Designing an antibody against a bacterial PhnB-like protein

The surface this antibody covers has two parts: a helix with acidic residues at its start and a lysine farther along, and a neighboring loop of prolines and small side chains. The target is a bacterial PhnB-like domain-containing protein, and the binder is an antibody Fv.

Target sequence: MAYDVPGAQSYDAGDKPVFVSVRGTDGDEITAYWKGLSQGATVVQDLAPAGWSPLYGMLKDRFGVTWVLDVTG

Starting design: VH: QVQLQESGPGLVAPSQSLSITCTVSGFSLTKYNVNWVRQPPGKGLEWLGMISKKGTTSYNSALKSRLSISKDNSKSQVFLKMNSLHTDDTARYYCARLKNLAADYWGQGTTLTVSS VL: DIVLTQSPASLSASVGETVTITCRASGNIYYLLAWYQQKQGKSPQLLVYYALRLADGVPSRFSGSGSGTQYSLKINSLQPDDFGSYYCQHLYDSPYTFGGGTKLEIK

Predicted structure:
Amino acid sequence: MAYDVPGAQSYDAGDKPVFVSVRGTDGDEITAYWKGLSQGATVVQDLAPAGWSPLYGMLKDRFGVTWVLDVTG
Amino acid sequence: QVQLQESGPGLVAPSQSLSITCTVSGFSLTKYNVNWVRQPPGKGLEWLGMISKKGTTSYNSALKSRLSISKDNSKSQVFLKMNSLHTDDTARYYCARLKNLAADYWGQGTTLTVSS
Amino acid sequence: DIVLTQSPASLSASVGETVTITCRASGNIYYLLAWYQQKQGKSPQLLVYYALRLADGVPSRFSGSGSGTQYSLKINSLQPDDFGSYYCQHLYDSPYTFGGGTKLEIK
Repeated sequence: MAYDVPGAQSYDAGDKPVFVSVRGTDGDEITAYWKGLSQGATVVQDLAPAGWSPLYGMLKDRFGVTWVLDVTG
Repeated sequence: QVQLQESGPGLVAPSQSLSITCTVSGFSLTKYNVNWVRQPPGKGLEWLGMISKKGTTSYNSALKSRLSISKDNSKSQVFLKMNSLHTDDTARYYCARLKNLAADYWGQGTTLTVSS
Repeated sequence: DIVLTQSPASLSASVGETVTITCRASGNIYYLLAWYQQKQGKSPQLLVYYALRLADGVPSRFSGSGSGTQYSLKINSLQPDDFGSYYCQHLYDSPYTFGGGTKLEIK
């Protein structure tokens, strides 16, 4: 079974940002990064539990950099 | 085998200071944050503060001027100090380990009574 | 400060019933909510973290749900061992406040 990558198709119209992936086992550090980065950002996918990750989020900061944050494990 | 155990004076007079020690085992204070929580008799849980694995602290807004949290990583101990006690500070005091932004292990708690 | 309003404050239910306890936040907490059970005279025990995930060893009849500012704890097929008090806590912004609690009595 195939599944869509959340947010990628709806937000990829002509945008070619550098993607930065921050992965960690520490939810409070991931949440702290999210809070800092989300100020002035466009949230692509709210920080939330997902089937593949205990906590996952995606945002595009005010400089056009797309951040993917998730908790592993 | 994760354990936390609080120890404190039990009974303290008003206007004095409180010091409670949380001794932990089965995990390192350099890897986990620790919460302090209290519960007055017959009432709900009240968050007091936290010390992070890196040693930064945060506190309950209403109690911040009277609270201090510190730790000694090498002794596996976390300390809660509260100044200017009054009878409303009578409660059971808990320490708890944070993991995945939740308190997954709690001590048994220690009772503080503030009375003349 | 984010305030958690927990309801009901108390409830009674029969063994085998399904009950739901709610926790409403005064602002978005992004699923950073835990549920605890506290039996009389005992320390709290974690049931749910990240709003939706069961802690290890918690029976599958417990479940968390919700998003944004509205969260719930559901207990299917209530058992006698489920009586006690239940608390929600958010861990989004300091201070990491608790809800007021719900006392669950089994008939």

Structures and changes in binding all come from computer prediction, with nothing measured in the lab. Numbering runs sequentially along each chain. Binder residues carry VH or VL, and residues without a prefix are the target's. Each variant is built on and compared with the working design, the best one so far.

We begin with VH N33I and VL Y30F/L52R/R53Q. VH N33 hydrogen-bonds to D28, VL Y30 grazes D46 and L47, VL L52 rests on P49, and VL R53 lies against P54. Is predicted binding worse or better? Worse. No reliable bound structure emerges. Losing a hydrogen bond or putting a charge beside a proline could be responsible, but the edits can't be separated.

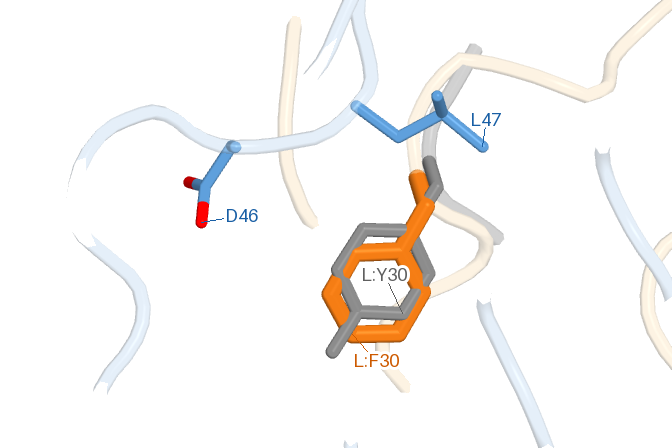
VL Y30F near D46 and L47, with the old side chain in gray, the new one in orange and target residues in blue. Each close-up shows one of several predicted models, with close polar atoms joined by dashes; a bond that most other predictions lack is treated as absent in the text.

In VH K31S/L101Q, the lysine has no stable contact to lose, while the leucine sits against G27 and D28. Would this variant be expected to beat the working design? Probably not; they'd be even. VH S31 makes no lasting contact either, and VH Q101 lies against D28 and T31, apparently trading one modest contact for another. The working design stays.

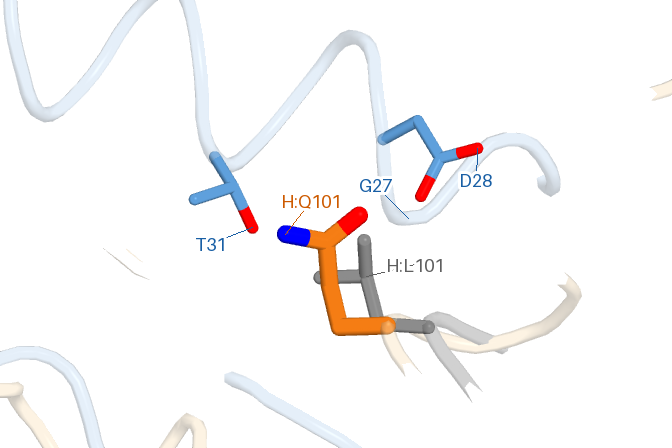
VH L101Q with G27, D28 and T31.

VL Y31E/Y92F replaces two tyrosines. VL Y31 covers A48 and P49, and VL Y92 leans on T31 and K35, with a backbone hydrogen bond to the latter. Is modelled binding stronger or weaker? Weaker, and the complex is too uncertain to read. Glutamate seems a poor partner for a nonpolar patch, though the missing hydroxyl at VL 92 may also matter.

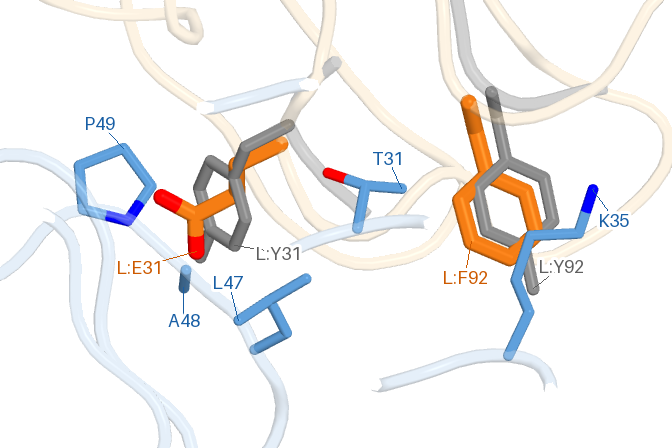
VL Y31E/Y92F with T31, K35, L47, A48 and P49.

VL L32V/L52N changes the leucine spanning T31 and L55 and the one resting on P49. Should we expect it to enhance affinity, reduce it or be neutral? Reduce it. The binder finds no clear placement. Valine is shorter and asparagine more polar, so either could loosen the nonpolar contact.

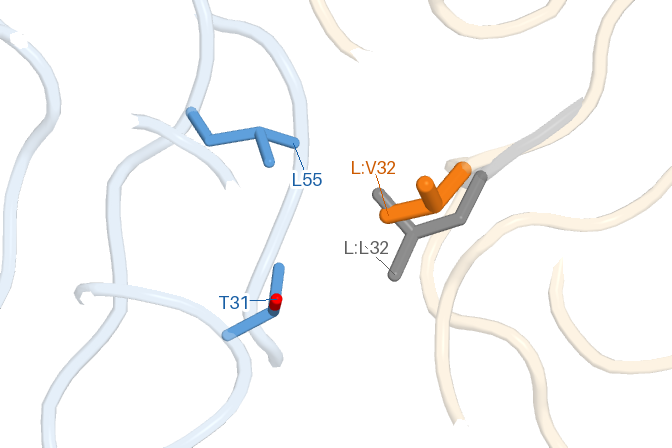
VL L32V with T31 and L55.

VH K54S with VL L32H swaps a lysine that brushes E29 and that same leucine on T31 and L55. Does the pair help or hurt the prediction? Neither, so it isn't kept. VH S54 has no steady partner, while VL H32 keeps both contacts and adds a hydrogen bond to T31. That bond may only repay the cost of taking a polar ring out of water.

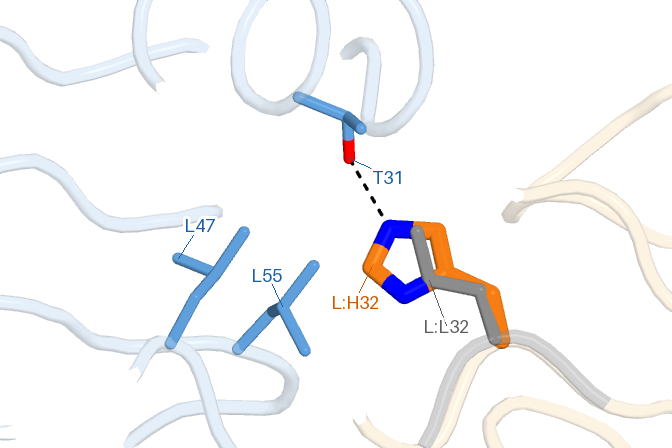
VL L32H with T31, L47 and L55.

Next comes VH N33Y/K54D with VL L32G/Y50F. The old residues supply, in order, a hydrogen bond to D28, a light touch on E29, contact with T31 and L55, and a ring against P54 and L55. Is computed binding worse or better? Worse, with no dependable docking. Aspartate near E29 may be repelled and glycine may leave a gap, but no single edit can be blamed.

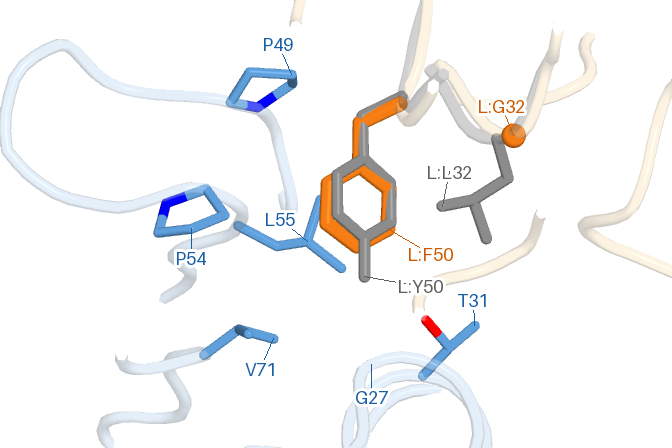
VL L32G/Y50F with G27, T31, P49, P54, L55 and V71.

VL L32H alone again replaces the leucine on T31 and L55. Would it be predicted to outdo the working design? Probably not; they come out level, and the leucine stays. The histidine hydrogen-bonds to T31 but lets go of L55, while VL R53 gains bonds to the backbone of A50 and S53. The gains and losses appear to cancel.

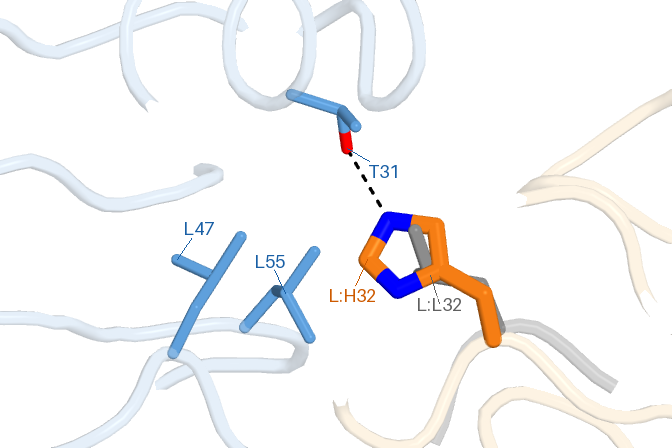
VL L32H on its own, beside T31, L47 and L55.

VL L32Y puts a larger ring in that spot between T31 and L55. Stronger or weaker, by prediction? Weaker, and no convincing complex forms. Since leucine and histidine both fit, tyrosine is plausibly too bulky.

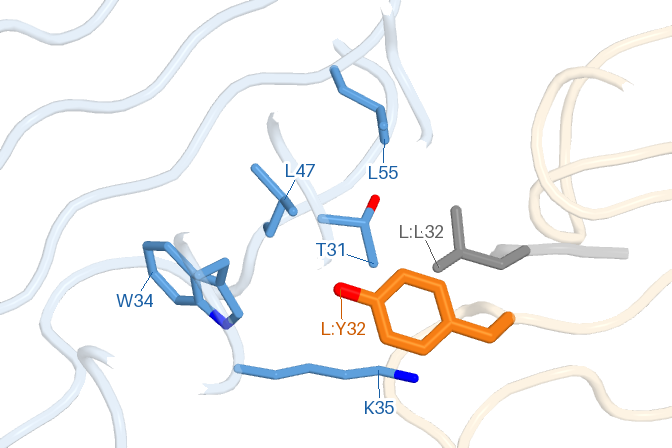
VL L32Y with T31, W34, K35, L47 and L55.

VH L98Q changes a residue with no regular target contact. Is its expected effect on affinity enhancing, reducing or neutral? Neutral, and it is set aside. The glutamine hydrogen-bonds to D28 and VH L101 reaches T31, but VH N33 loses its own bond to D28. One donor seems simply to replace another.

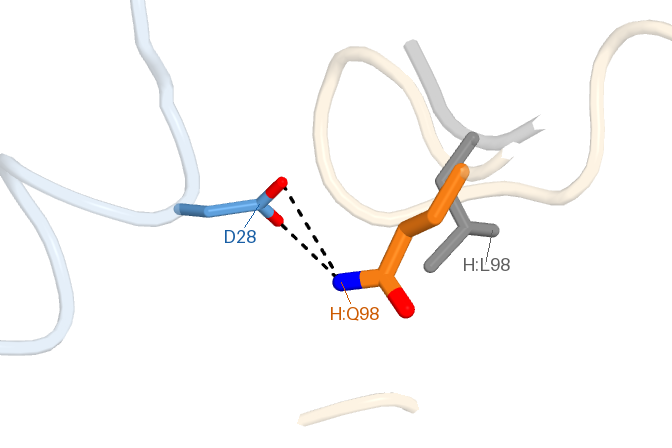
VH L98Q with D28.

VL Y92L removes the ring lying on T31 and K35, at a position whose backbone also bonds to K35. Does it help or hurt modelled binding? It hurts, leaving the binder's position uncertain. Leucine has the same backbone, so the tyrosine side chain itself probably matters, perhaps as a broad surface for the lysine's long stem.

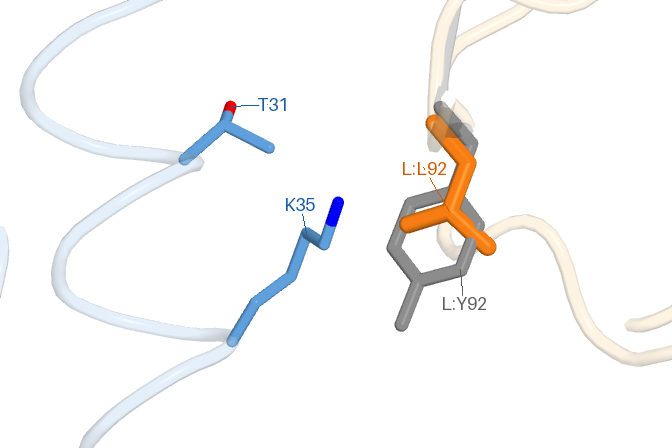
VL Y92L with T31 and K35.

Now take VH M50K/N100R/L101Q with VL L32H. VH M50 has no steady contact, VH N100 skims T25, VH L101 sits on G27 and D28, and VL L32 spans T31 and L55. Is predicted binding worse or better? Better, and this becomes the working design. VH K50 forms a salt bridge with D28. VH R100 lies on P54 and bonds to the backbone of G73. VH Q101 hydrogen-bonds to D28, T31 and the backbone of G27, while VL H32 also bonds to T31. Nearby, VL R53 trades its contact with P54 for backbone bonds to A50 and S53. Positive charges and hydrogen-bond donors plausibly suit this acidic helix, though the credit belongs to the group.

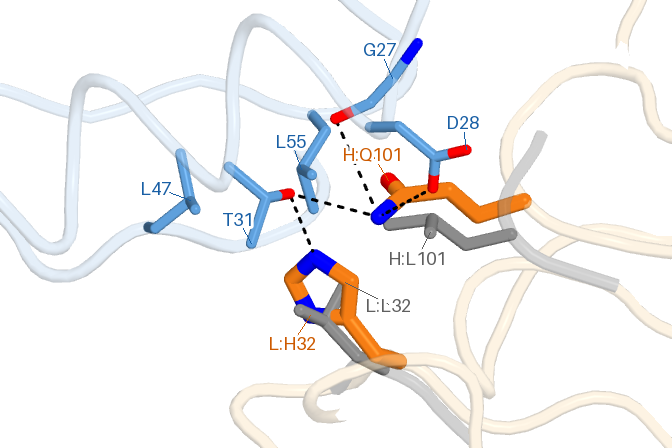
VH L101Q and VL L32H with G27, D28, T31, L47 and L55.

VH R100N/Q101L with VL Y30G/H32P replaces the arginine on P54 and G73, the glutamine bonded to G27, D28 and T31, a tyrosine grazing D46, L47 and L55, and the histidine on T31. Would it be expected to beat the working design? Probably not; it falls short, with no trustworthy bound arrangement. Lost hydrogen bonds are one possible cause, and glycine and proline could also reshape the first VL binding loop.

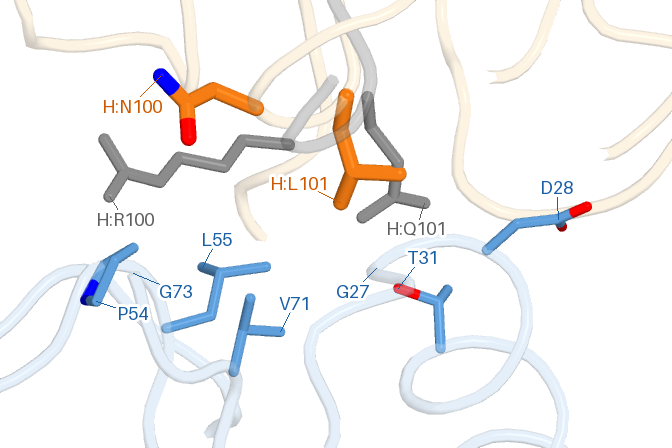
VH R100N/Q101L with G27, D28, T31, P54, L55, V71 and G73.

VL Y92Q/D93W alters the tyrosine on T31 and K35 and the aspartate that forms a salt bridge with K35. Is computed binding stronger or weaker? Much weaker, and the complex can't be placed with confidence. K35 loses both its aromatic neighbor and its opposite charge, which may explain why the drop is so large.

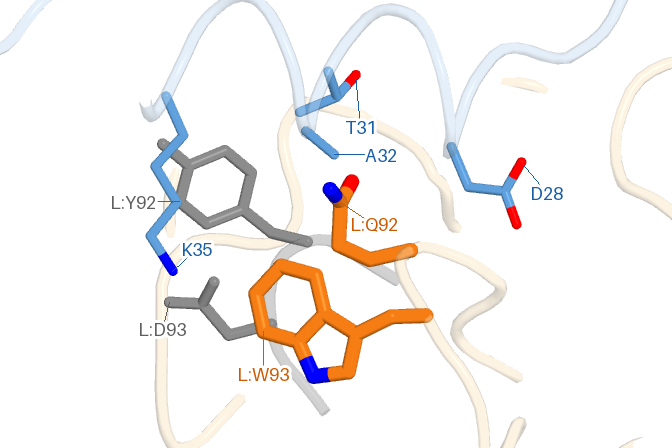
VL Y92Q/D93W with D28, T31, A32 and K35.

VL L91T edits a leucine that makes no consistent target contact. Is it predicted to enhance affinity, reduce it or be neutral? Enhance it, and the edit joins the working design. The threonine only brushes D28. Elsewhere, VH N33 gains a hydrogen bond to D26 and VH K53 loses its salt bridge there. These contacts don't clearly explain the gain.

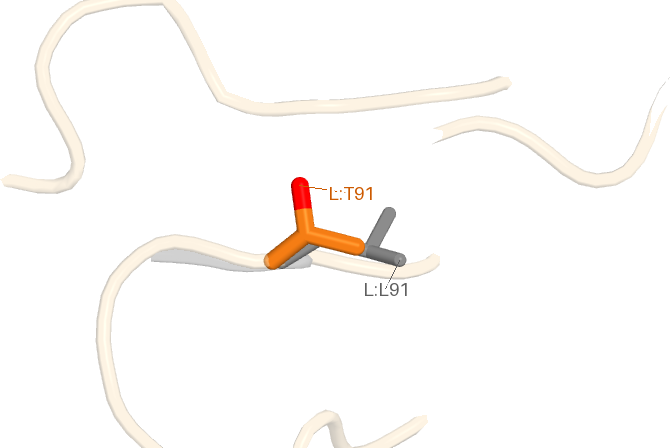
VL L91T, with no target residue close enough to be drawn.

VH Q101L with VL H32L restores two starting leucines. The glutamine bonds to G27, D28 and T31, and the histidine bonds to T31 and touches L47. Does going back help or hurt predicted binding? It hurts badly, and no credible complex remains. Glutamine and histidine made no difference in separate early variants, so their value seems to depend on each other or on the edits now around them.

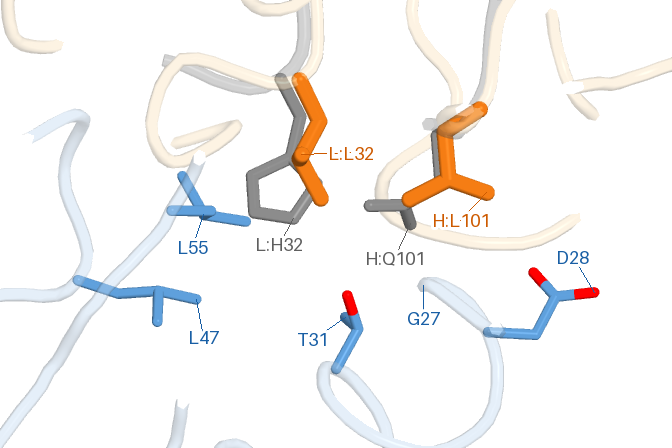
VH Q101L and VL H32L with G27, D28, T31, L47 and L55.

VH R100I replaces only the arginine that lies on P54 and bonds to the backbone of G73. Is modelled binding worse or better? Worse. Isoleucine makes no steady contact. VH K53 regains its salt bridge to D26, VL H32 reaches L55 and VL R53 returns to P54, but these don't make up the loss. Arginine's reach and hydrogen-bonding tip probably both count.

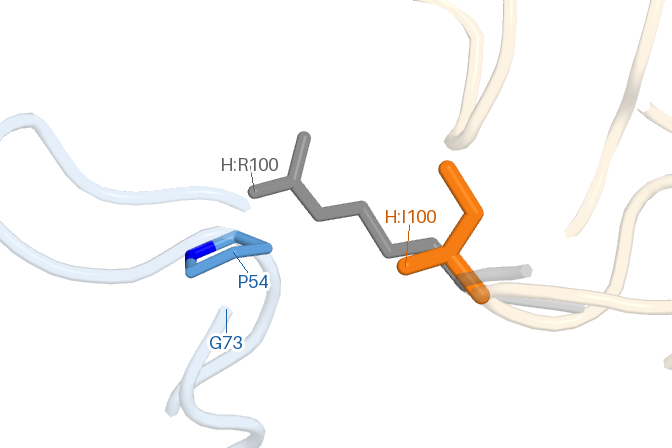
VH R100I with P54 and G73.

VL R53H changes an arginine that hydrogen-bonds to the backbone of A50 and S53. Would it be expected to beat the working design? Most likely, yes, and it is carried forward. Histidine sits against P49 and P54 and bonds to the backbone of S53 and P54. A compact polar ring seems to suit this loop because it can cover prolines and make hydrogen bonds at once.

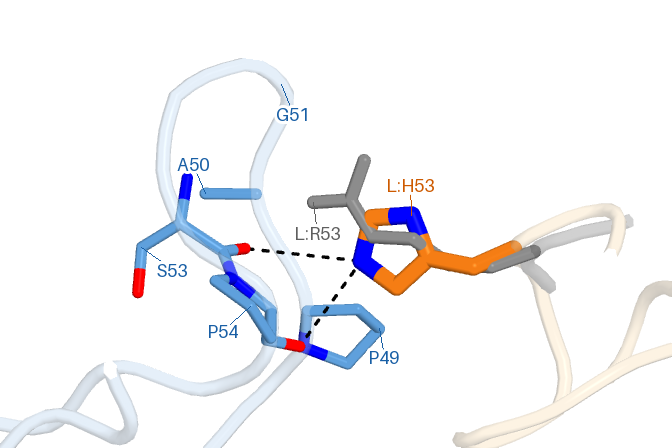
VL R53H with P49, A50, G51, S53 and P54.

VH K99R with VL Y96K changes a lysine that grazes G73 and a tyrosine that grazes D28. Is predicted binding stronger or weaker? Stronger, and both edits are kept. VH R99 still only skims G73, whereas VL K96 forms a salt bridge with D28. VH N33 gives up its bond to D28, and VH K53 slips off D26. The new salt bridge is the likelier cause, though neither edit is tested alone.

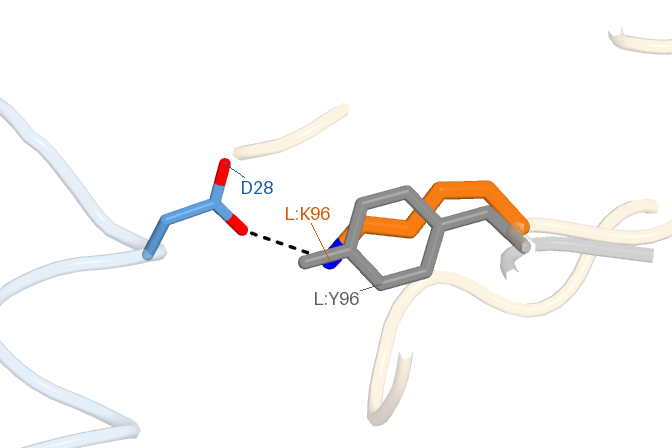
VL Y96K with D28.

That variant is the best overall, carrying VH M50K/K99R/N100R/L101Q and VL L32H/R53H/L91T/Y96K. Its modelled interface is confident, and it is predicted to bind far better than the starting design.

Final design: VH: QVQLQESGPGLVAPSQSLSITCTVSGFSLTKYNVNWVRQPPGKGLEWLGKISKKGTTSYNSALKSRLSISKDNSKSQVFLKMNSLHTDDTARYYCARLRRQAADYWGQGTTLTVSS VL: DIVLTQSPASLSASVGETVTITCRASGNIYYHLAWYQQKQGKSPQLLVYYALHLADGVPSRFSGSGSGTQYSLKINSLQPDDFGSYYCQHTYDSPKTFGGGTKLEIK

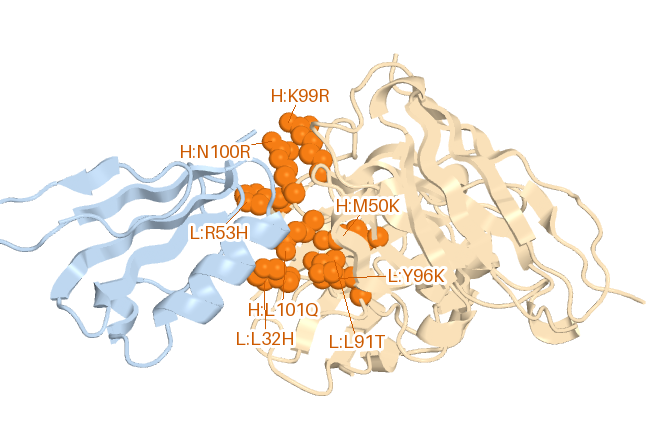
The whole final complex, with the target in pale blue, the binder in pale orange and side chains that differ from the start as orange spheres.

On the helix, the predictions favor complementary charges and hydrogen bonds. D28 takes lysines from VH 50 and VL 96, E29 pairs with VH K54, and D26 accepts a bond from VH N33. Glutamine at VH 101 and histidine at VL 32 bond around T31. Farther along, K35 is best served by tyrosine at VL 92 and aspartate at VL 93.

On the proline loop, they favor rings and nonpolar surface: tyrosines at VL 31 and VL 50, leucine at VL 52 and histidine at VL 53. Of these, only the histidine is tested alone. A long arginine at VH 100 links P54 to the backbone of G73.

The predictions argue against tyrosine at VL 32, leucine at VL 92, isoleucine at VH 100, and returning both VH 101 and VL 32 to leucine once the surrounding polar contacts are in place. Less certainly, since the evidence comes from combined edits, they discourage removing the charge at VL 93, putting charges against A48 and P49, and placing an acid beside E29.